Biochemist: How does an antibody grip a mostly helical surface where acidic and basic side chains mingle with tyrosines and small nonpolar residues? That is the problem posed by an antitoxin VbhA domain-containing protein from Lachnospiraceae.

The target sequence is: MNYDKRFSDKAIKYLERVKKAGIENRQELDEISRQAYSDYREGILSEKEYGSIYALLIEYRYPR

The starting antibody Fv is: VH: EVQLVQSGAEVKKPGESLKISCKGSGYSSTYIVIGWVRQMPGKGLEWMGIIFIEMNVTRYSPSFQGQVTISADKSITTAYLQWSSLKASDTAMYYCARYELLPYAVIPELWGQGTLVTVSS VL: DIVMTQTPLSSPVTLGQPASISCRSSQSLLALDGINFLSWLQQRPGQPPRLLIYEASNRASGVPDRFSGSGAGTDFTLKISRVEAEDVGVYYCMQTKELPSTFGGGTKVEIK

Backbone model:
């Protein structure tokens, strides 16, 4: 499943990890967030890529 | 240094509108999370809601849902708390707090100085 | 919503003596990852709240080691081993496991 064809493999793998973790695996969601933020700060993820991952993390971590 | 600076004290009449602000400065991150807390005179702390500024995503306490609007202007790293029609019972100190950016960004590590809102006839 | 109940309401303490504050939650604050999402805040007179303890037992940066947090699940304790004049204020527990986040009613620590 691809969110944007222009996204790197690493960004796509983050998005898939979030979905696999689901709303119940809070420890994995927290770990994904930590790792993705580090990659964003180091320039490995673009701002658009990190923004998409972060948006998905917030929806799963803090469901309505 | 990282700071949260809130707008100044307000004296209002019932029925008037009001928008108060919470501005982050010295901040290096674009992903800022701000919560709002009410403290009525002589009372404890009440969690009002939270905004994930970059995403413009808000979550409210049920007690405040529909009573206030939390918003932000990400171009100036500022969150807002807004009333369309103030009541005397809105008289309180209002604090903003910045939550840590981690996936468990539920730790209000940095607090604004507070904005006193007085609503009286 | 998770209800947080704090006791005592007021804790007058002789300078240099210990203080102990209890916080009880209506639901477990233990997340699936084993972390308890319970924080303690200090509010000195006329000041905004300040984070003291996060994740039940971790001291925030700059917090003296006379402050300690313990407990898990639904029962938590904040202890001040030797109360100093600067410790006067109101202490709140706060859960952040679920939204809406909720506070305890507060415990006023004062010197007698």
């Amino acid at each position: 499943m691809n969110y944007d064809k222009r996204f790197s493999d690493k960004a796509i793998k983050y998005l898939e990890r979030v979905k696999k973790a689901g709303i119940e695996n809070r420890q994995e969601l927290d770990e994904i967030s930590r790792q993705a933020y580090s990659d964003y700060r180091e320039g490995i993820l673009s701002e658009k890529e990190y923004g998409s991952i972060y948006a998905l993390l917030i929806e799963y971590r803090y469901p309505r | 240094e990282v700071q949260l600076v809130q707008s100044g004290a307000e004296v209002k009449k019932p029925g008037e509108s009001l928008k108060i602000s919470c501005k982050g400065s010295g901040y290096s991150s674009t992903y800022i999370v701000i919560g709002w807390v009410r403290q009525m005179p002589g009372k404890g702390l009440e969690w009002m809601g939270i905004i994930f500024i970059e995403m413009n995503v808000t979550r409210y306490s049920p007690s405040f849902q529909g009573q206030v609007t939390i918003s932000a202007d990400k171009s100036i790293t500022t969150a807002y708390l807004q009333w369309s029609s103030l009541k005397a019972s809105d008289t309180a100190m209002y604090y903003c707090a910045r939550y840590e950016l981690l996936p468990y960004a539920v730790i209000p590590e940095l607090w604004g100085q507070g904005t006193l809102v007085t609503v009286s006839s | 919503d998770i209800v947080m109940t704090q006791t005592p309401l007021s804790s007058p303490v002789t300078l240099g003596q210990p203080a102990s504050i209890s916080c009880r939650s209506s639901q477990s604050l233990l997340a699936l990852d084993g972390i308890n999402f319970l924080s303690w805040l200090q509010q000195r007179p006329g000041q905004p709240p300040r984070l003291l303890i996060y994740e039940a037992s971790n001291r925030a940066s700059g917090v003296p080691d006379r402050f300690s947090g313990s407990g898990a699940g639904t029962d938590f304790t904040l202890k001040i081993s030797r109360v100093e004049a600067e410790d006067v204020g109101v202490y709140y527990c706060m859960q952040t496991k679920e939204l809406p986040s909720t506070f305890g009613g507060g415990t006023k620590v004062e010197i007698k």

Structural biologist: Every structure and binding effect here comes from computation rather than measurement. Numbering is sequential along each chain.

Biochemist: What comes of heavy-chain V to M at position 106 with light-chain K to A at position 97?

Structural biologist: The modelled interaction gets much stronger, making this the working design. Valine only grazes target Y62, whereas the longer, flexible methionine packs against it. Light-chain A97 gains a backbone hydrogen bond to target R61, where lysine has no lasting contact. Either swap could be responsible.

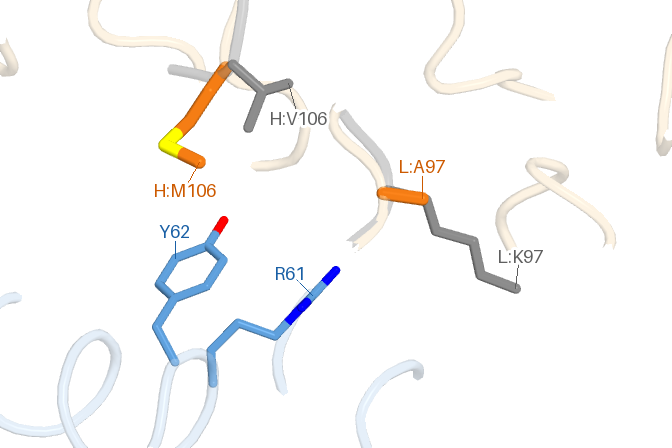
Light-chain K to A at 97 and heavy-chain V to M at 106, old side chains gray and new orange, with target R61 and Y62 in blue. Each close-up shows one of several predicted models, with close polar atoms joined by dashes; the discussion ignores those that don't recur across predictions.

Biochemist: And heavy-chain Y to N at position 31 with light-chain A to K at position 97?

Structural biologist: That mutant scores level with the working design, which stays. Heavy-chain 31 trades target Y50, G51 and Y54 for packing and a backbone hydrogen bond at E47. The light chain loses its bond to target R61, and the antibody repositions.

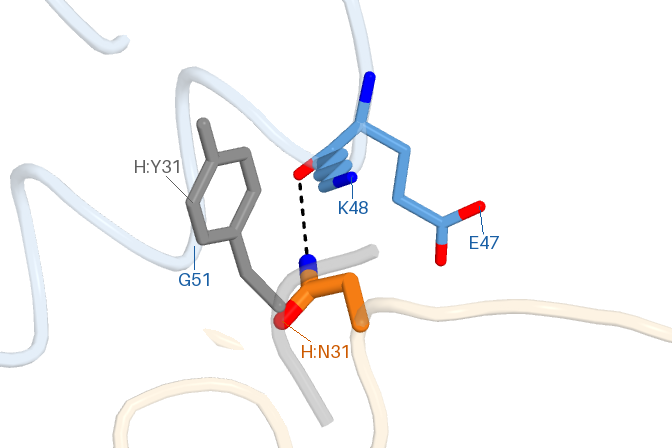
Heavy-chain Y to N at 31, with target E47, K48 and G51.

Biochemist: What about heavy-chain M to I at position 55 and R to I at position 59?

Structural biologist: Together they are predicted to impair binding severely. Heavy-chain I55 keeps target A55 but loses Y54. Heavy-chain I59 rests on target I58 in a shifted pose, but cannot reproduce arginine's salt bridge to target E59 or hydrogen bond to the Y62 backbone.

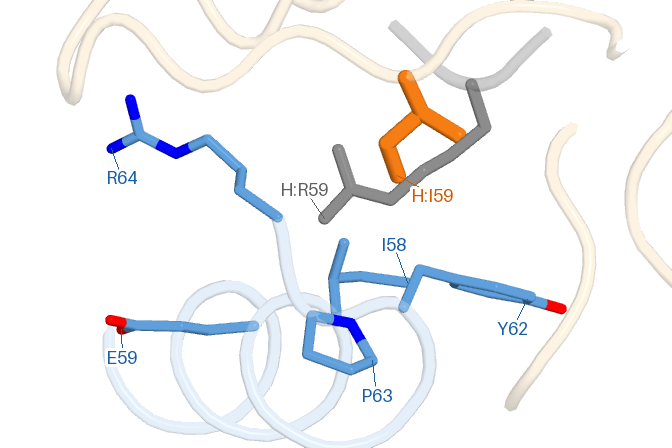
Heavy-chain R to I at 59, with target I58, E59 and Y62.

Biochemist: Heavy-chain M to Y at position 55?

Structural biologist: The calculation disfavors it. Tyrosine hydrogen-bonds to target S52 and keeps A55, but gives up methionine's contact with Y54. Heavy-chain Y31 also leaves target Y50 and Y54.

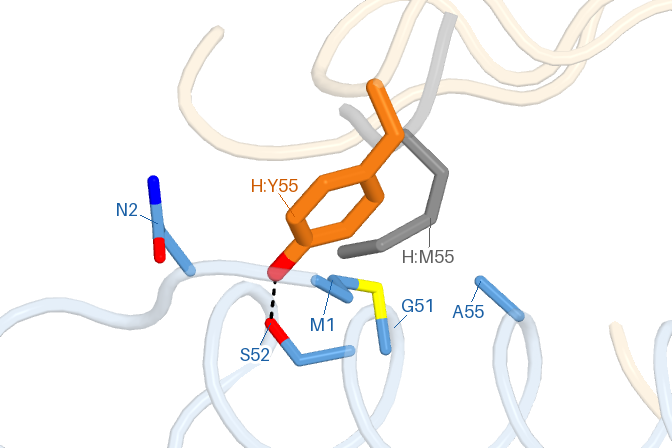
Heavy-chain M to Y at 55, with target G51, S52 and A55.

Biochemist: How about heavy-chain Y to N at position 31 with F to Y at position 52?

Structural biologist: It scores far below the working design. Asparagine replaces aromatic packing with a bond to the target E47 backbone. Heavy-chain Y52 leaves target Y62 for G51, Y54 and A55, keeping I58 and bonding to the G51 backbone. These contacts don't readily explain the drop.

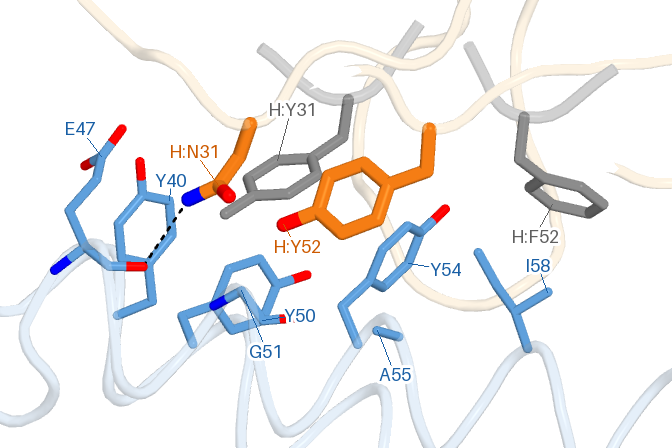
Heavy-chain Y to N at 31 and F to Y at 52, with target E47, G51 and Y54.

Biochemist: Heavy-chain M to Y at position 106 with light-chain F to L at position 37?

Structural biologist: The modelled interaction gets weaker. Heavy-chain 106 moves from target Y62 to Y54, and leucine loses phenylalanine's glancing contacts with target D30 and R61.

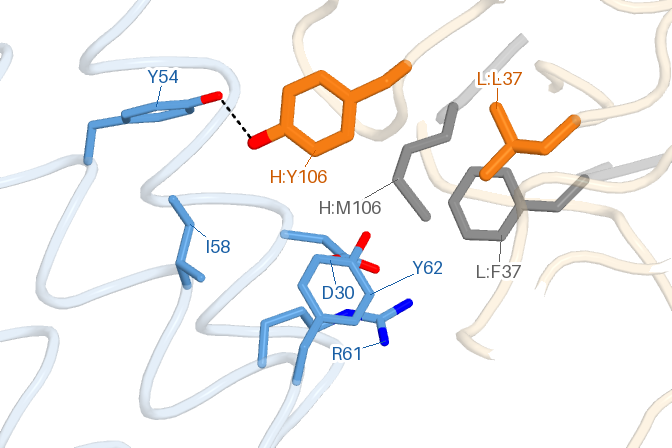
Heavy-chain M to Y at 106 and light-chain F to L at 37, with target D30, Y54, R61 and Y62.

Biochemist: What does heavy-chain R to Y at position 59 do?

Structural biologist: It is predicted to be very damaging. The ring lies against target Y62, but the bond to that backbone and the salt bridge to target E59 vanish as the pose changes. Packing apparently cannot replace arginine's long, charged hydrogen-bond donor.

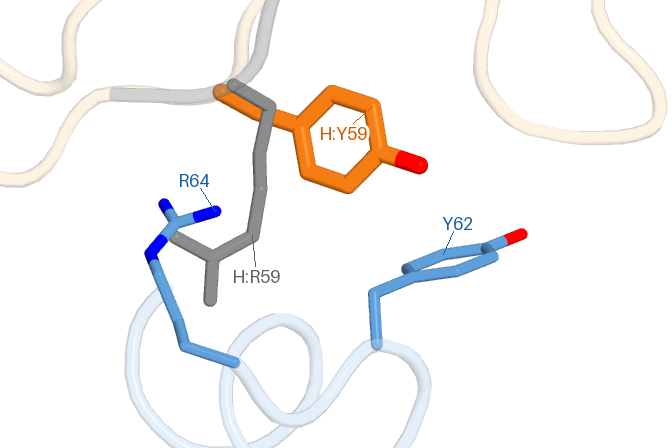
Heavy-chain R to Y at 59, with target Y62 and R64.

Biochemist: And heavy-chain A to S at position 105 with M to I at position 106?

Structural biologist: The calculation strongly disfavors them. Heavy-chain 105, previously unengaged, makes a backbone hydrogen bond to target Y54, and the branched isoleucine packs there instead of on Y62. The antibody shifts, and heavy-chain Y31 and F52 lose their target tyrosine partners.

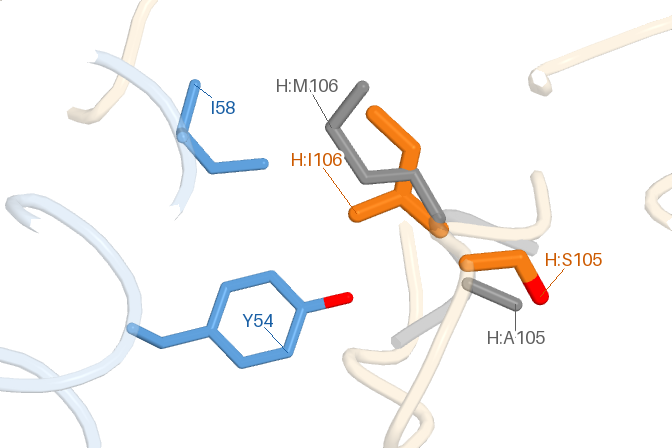
Heavy-chain A to S at 105 and M to I at 106, with target Y54 and I58.

Biochemist: Light-chain F to L at position 37 alone?

Structural biologist: This is predicted to improve binding greatly and becomes the working design. Leucine has no steady target contact, so the benefit is probably indirect, with the smaller side chain letting the antibody resettle. Heavy-chain S29 and Y31 now reach target E47, and heavy-chain F52 exchanges target Y62 for Y54. That points to heavy-chain Y106 as the liability in the earlier pairing.

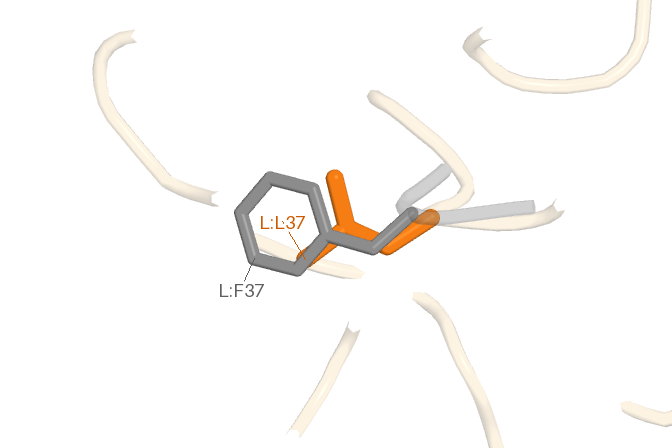
Light-chain F to L at 37, with no target residue close enough to draw.

Biochemist: What about heavy-chain F to L at position 52 with P to L at position 103?

Structural biologist: The modelled interaction gets far weaker. Heavy-chain L52 keeps target Y54 and A55 but misses I58. Heavy-chain L103 meets target Y54, abandoning proline's packing on Y37 and backbone bond to S33. Losing proline may also loosen the loop.

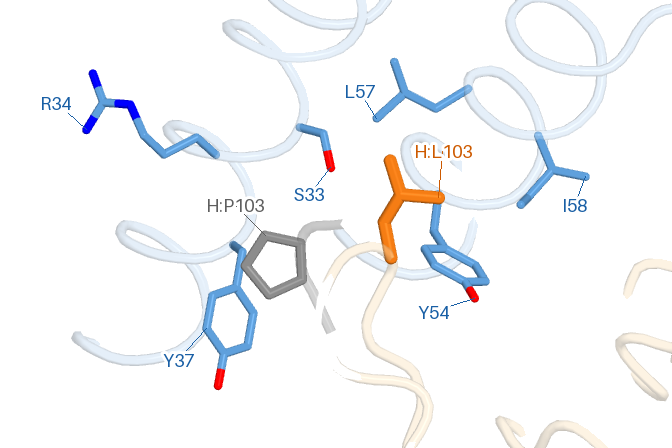
Heavy-chain P to L at 103, with target S33, Y37 and Y54.

Biochemist: Heavy-chain S to D at position 29 with R to S at position 59?

Structural biologist: This mutant scores far below the working design. Aspartate loses serine's hydrogen bond to target E47, whose negative charge may repel it. The short heavy-chain S59 keeps none of arginine's contacts with target E59 and Y62.

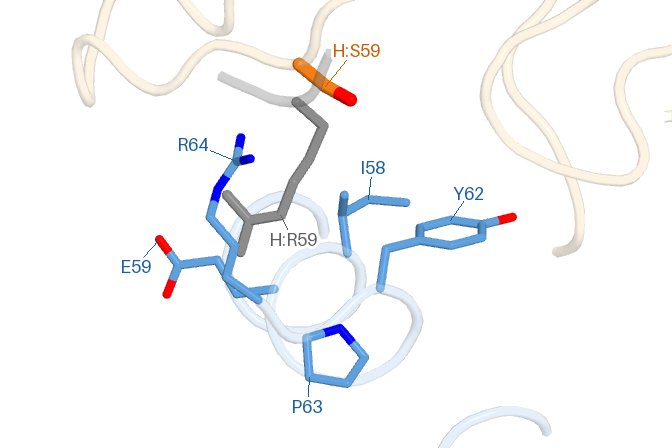
Heavy-chain R to S at 59, with target E59, Y62 and R64.

Biochemist: How do heavy-chain Y to N at position 104 and M to A at position 106 fare?

Structural biologist: They are predicted to impair binding badly. Tyrosine's packing on target D30 goes, as does methionine's on Y54 and I58. Alanine makes a backbone bond to target Y54, but the smaller side chains probably leave too much surface uncovered.

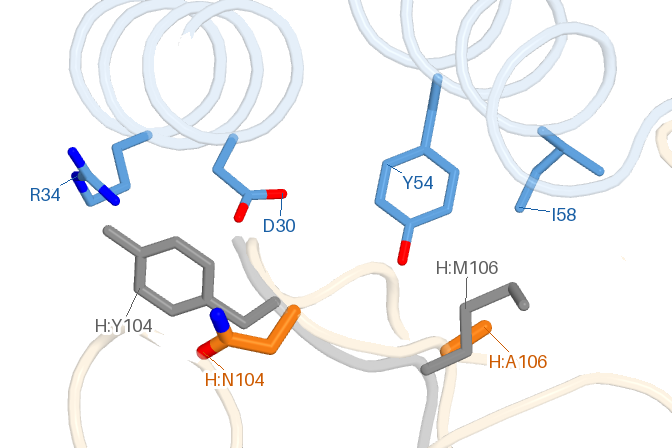
Heavy-chain Y to N at 104 and M to A at 106, with target D30, Y54 and I58.

Biochemist: Light-chain A to K at position 97 by itself?

Structural biologist: It is predicted to be tolerated, without gain, so alanine stays. Both residues merely brush target Y62. This suggests heavy-chain M106 drove the first mutant's gain, although the pose has since changed.

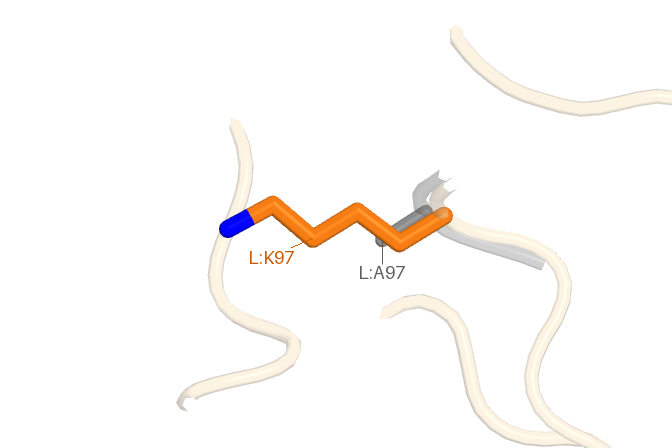
Light-chain A to K at 97, with no target residue near enough to show.

Biochemist: And heavy-chain Y to N at position 31 with M to Y at position 55?

Structural biologist: The calculation favors the pair, and both enter the working design. Heavy-chain 31 exchanges packing on target E47 and G51 for a bond to the E47 backbone. Heavy-chain Y55 retains methionine's contacts with target S52 and A55, adds G51, and hydrogen-bonds to S52 and the K48 and S52 backbones. Small target residues plausibly let the ring approach the helix closely. Since this tyrosine is disfavored alone in the earlier design, any benefit seems to depend on heavy-chain N31, light-chain L37 or both.

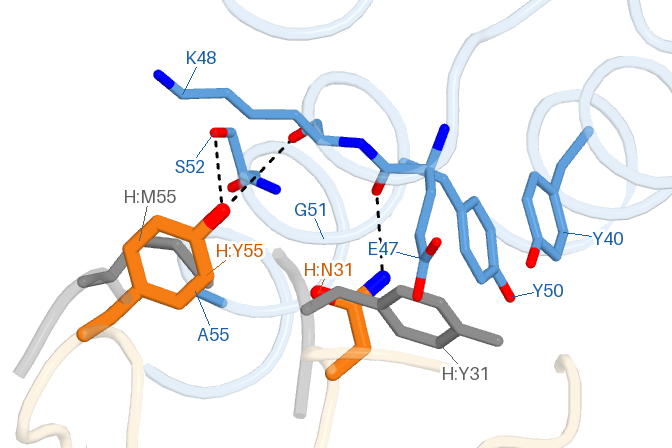
Heavy-chain Y to N at 31 and M to Y at 55, with target E47, K48, G51 and S52.

Biochemist: Heavy-chain T to I at position 58?

Structural biologist: Predicted binding hardly changes, and threonine stays. Either side chain only skims target R64.

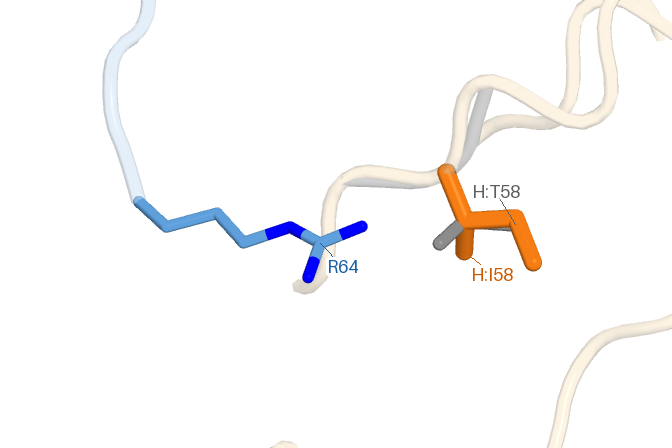
Heavy-chain T to I at 58, with target R64.

Biochemist: What about heavy-chain F to W at position 52?

Structural biologist: That swap is predicted to be highly damaging. Tryptophan covers the same target G51, Y54, A55 and I58, but its bulk may displace neighbors: heavy-chain Y55 loses its bond to target K48, and heavy-chain R59 its packing on target Y62.

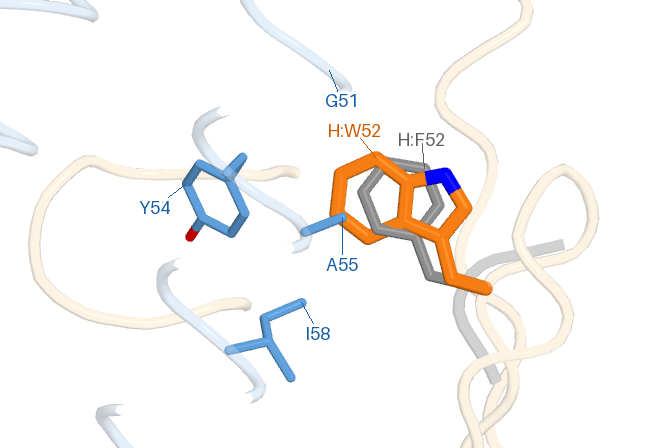
Heavy-chain F to W at 52, with target G51, Y54, A55 and I58.

Biochemist: Heavy-chain S to T at position 28 with E to D at position 109?

Structural biologist: The mutant scores about the same, so neither swap is kept. Both are conservative and peripheral: heavy-chain 28 still just grazes target E47, and heavy-chain 109 remains without a steady partner.

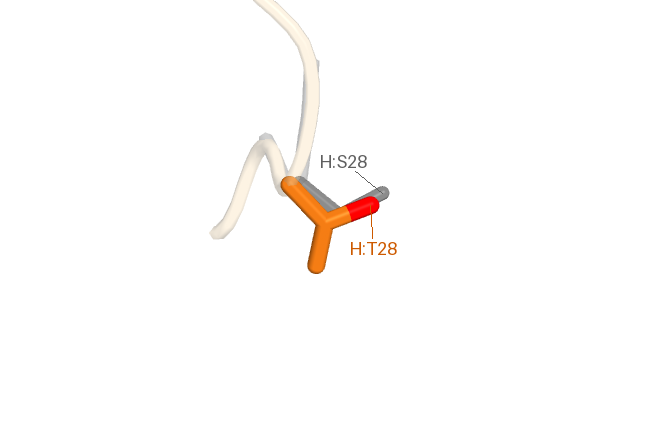
Heavy-chain S to T at 28, with no target residue close enough to draw.

Biochemist: Which design comes out best overall?

Structural biologist: The one carrying heavy-chain N31, Y55 and M106 with light-chain L37 and A97. It scores far above the start, and its interface is confidently predicted.

Its sequence is: VH: EVQLVQSGAEVKKPGESLKISCKGSGYSSTNIVIGWVRQMPGKGLEWMGIIFIEYNVTRYSPSFQGQVTISADKSITTAYLQWSSLKASDTAMYYCARYELLPYAMIPELWGQGTLVTVSS VL: DIVMTQTPLSSPVTLGQPASISCRSSQSLLALDGINLLSWLQQRPGQPPRLLIYEASNRASGVPDRFSGSGAGTDFTLKISRVEAEDVGVYYCMQTAELPSTFGGGTKVEIK

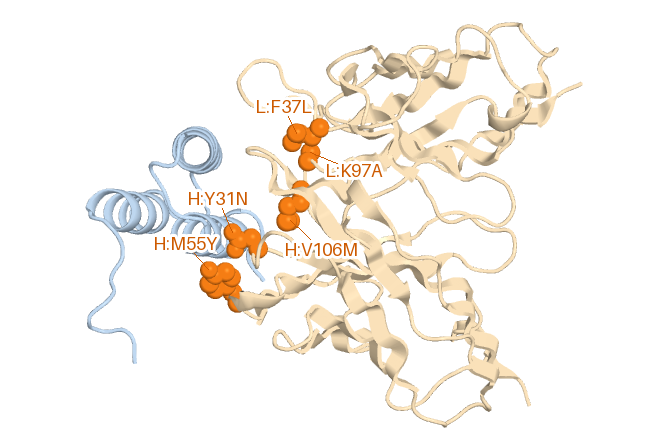
The final complex, target pale blue and antibody pale orange, with side chains that differ from the start as orange spheres.

Biochemist: So what does this target want from a binder?

Structural biologist: The predictions favor closely fitted hydrophobic side chains over target Y54 and I58, namely heavy-chain F52 and the flexible M106. Around them, they favor polar partners: heavy-chain S29 and N31 for target E47, heavy-chain Y55 for target S52, and heavy-chain R59 for the target Y62 backbone. Heavy-chain P103 and Y104 cover target Y37 and D30, though neither contribution is isolated. At light-chain 37, leucine is preferred to phenylalanine despite making no steady contact.

They argue against enlarging heavy-chain F52, and every mutant replacing heavy-chain F52, R59 or M106 scores lower, albeit often with a second swap. Peripheral positions such as heavy-chain 28, 58 and 109 appear forgiving.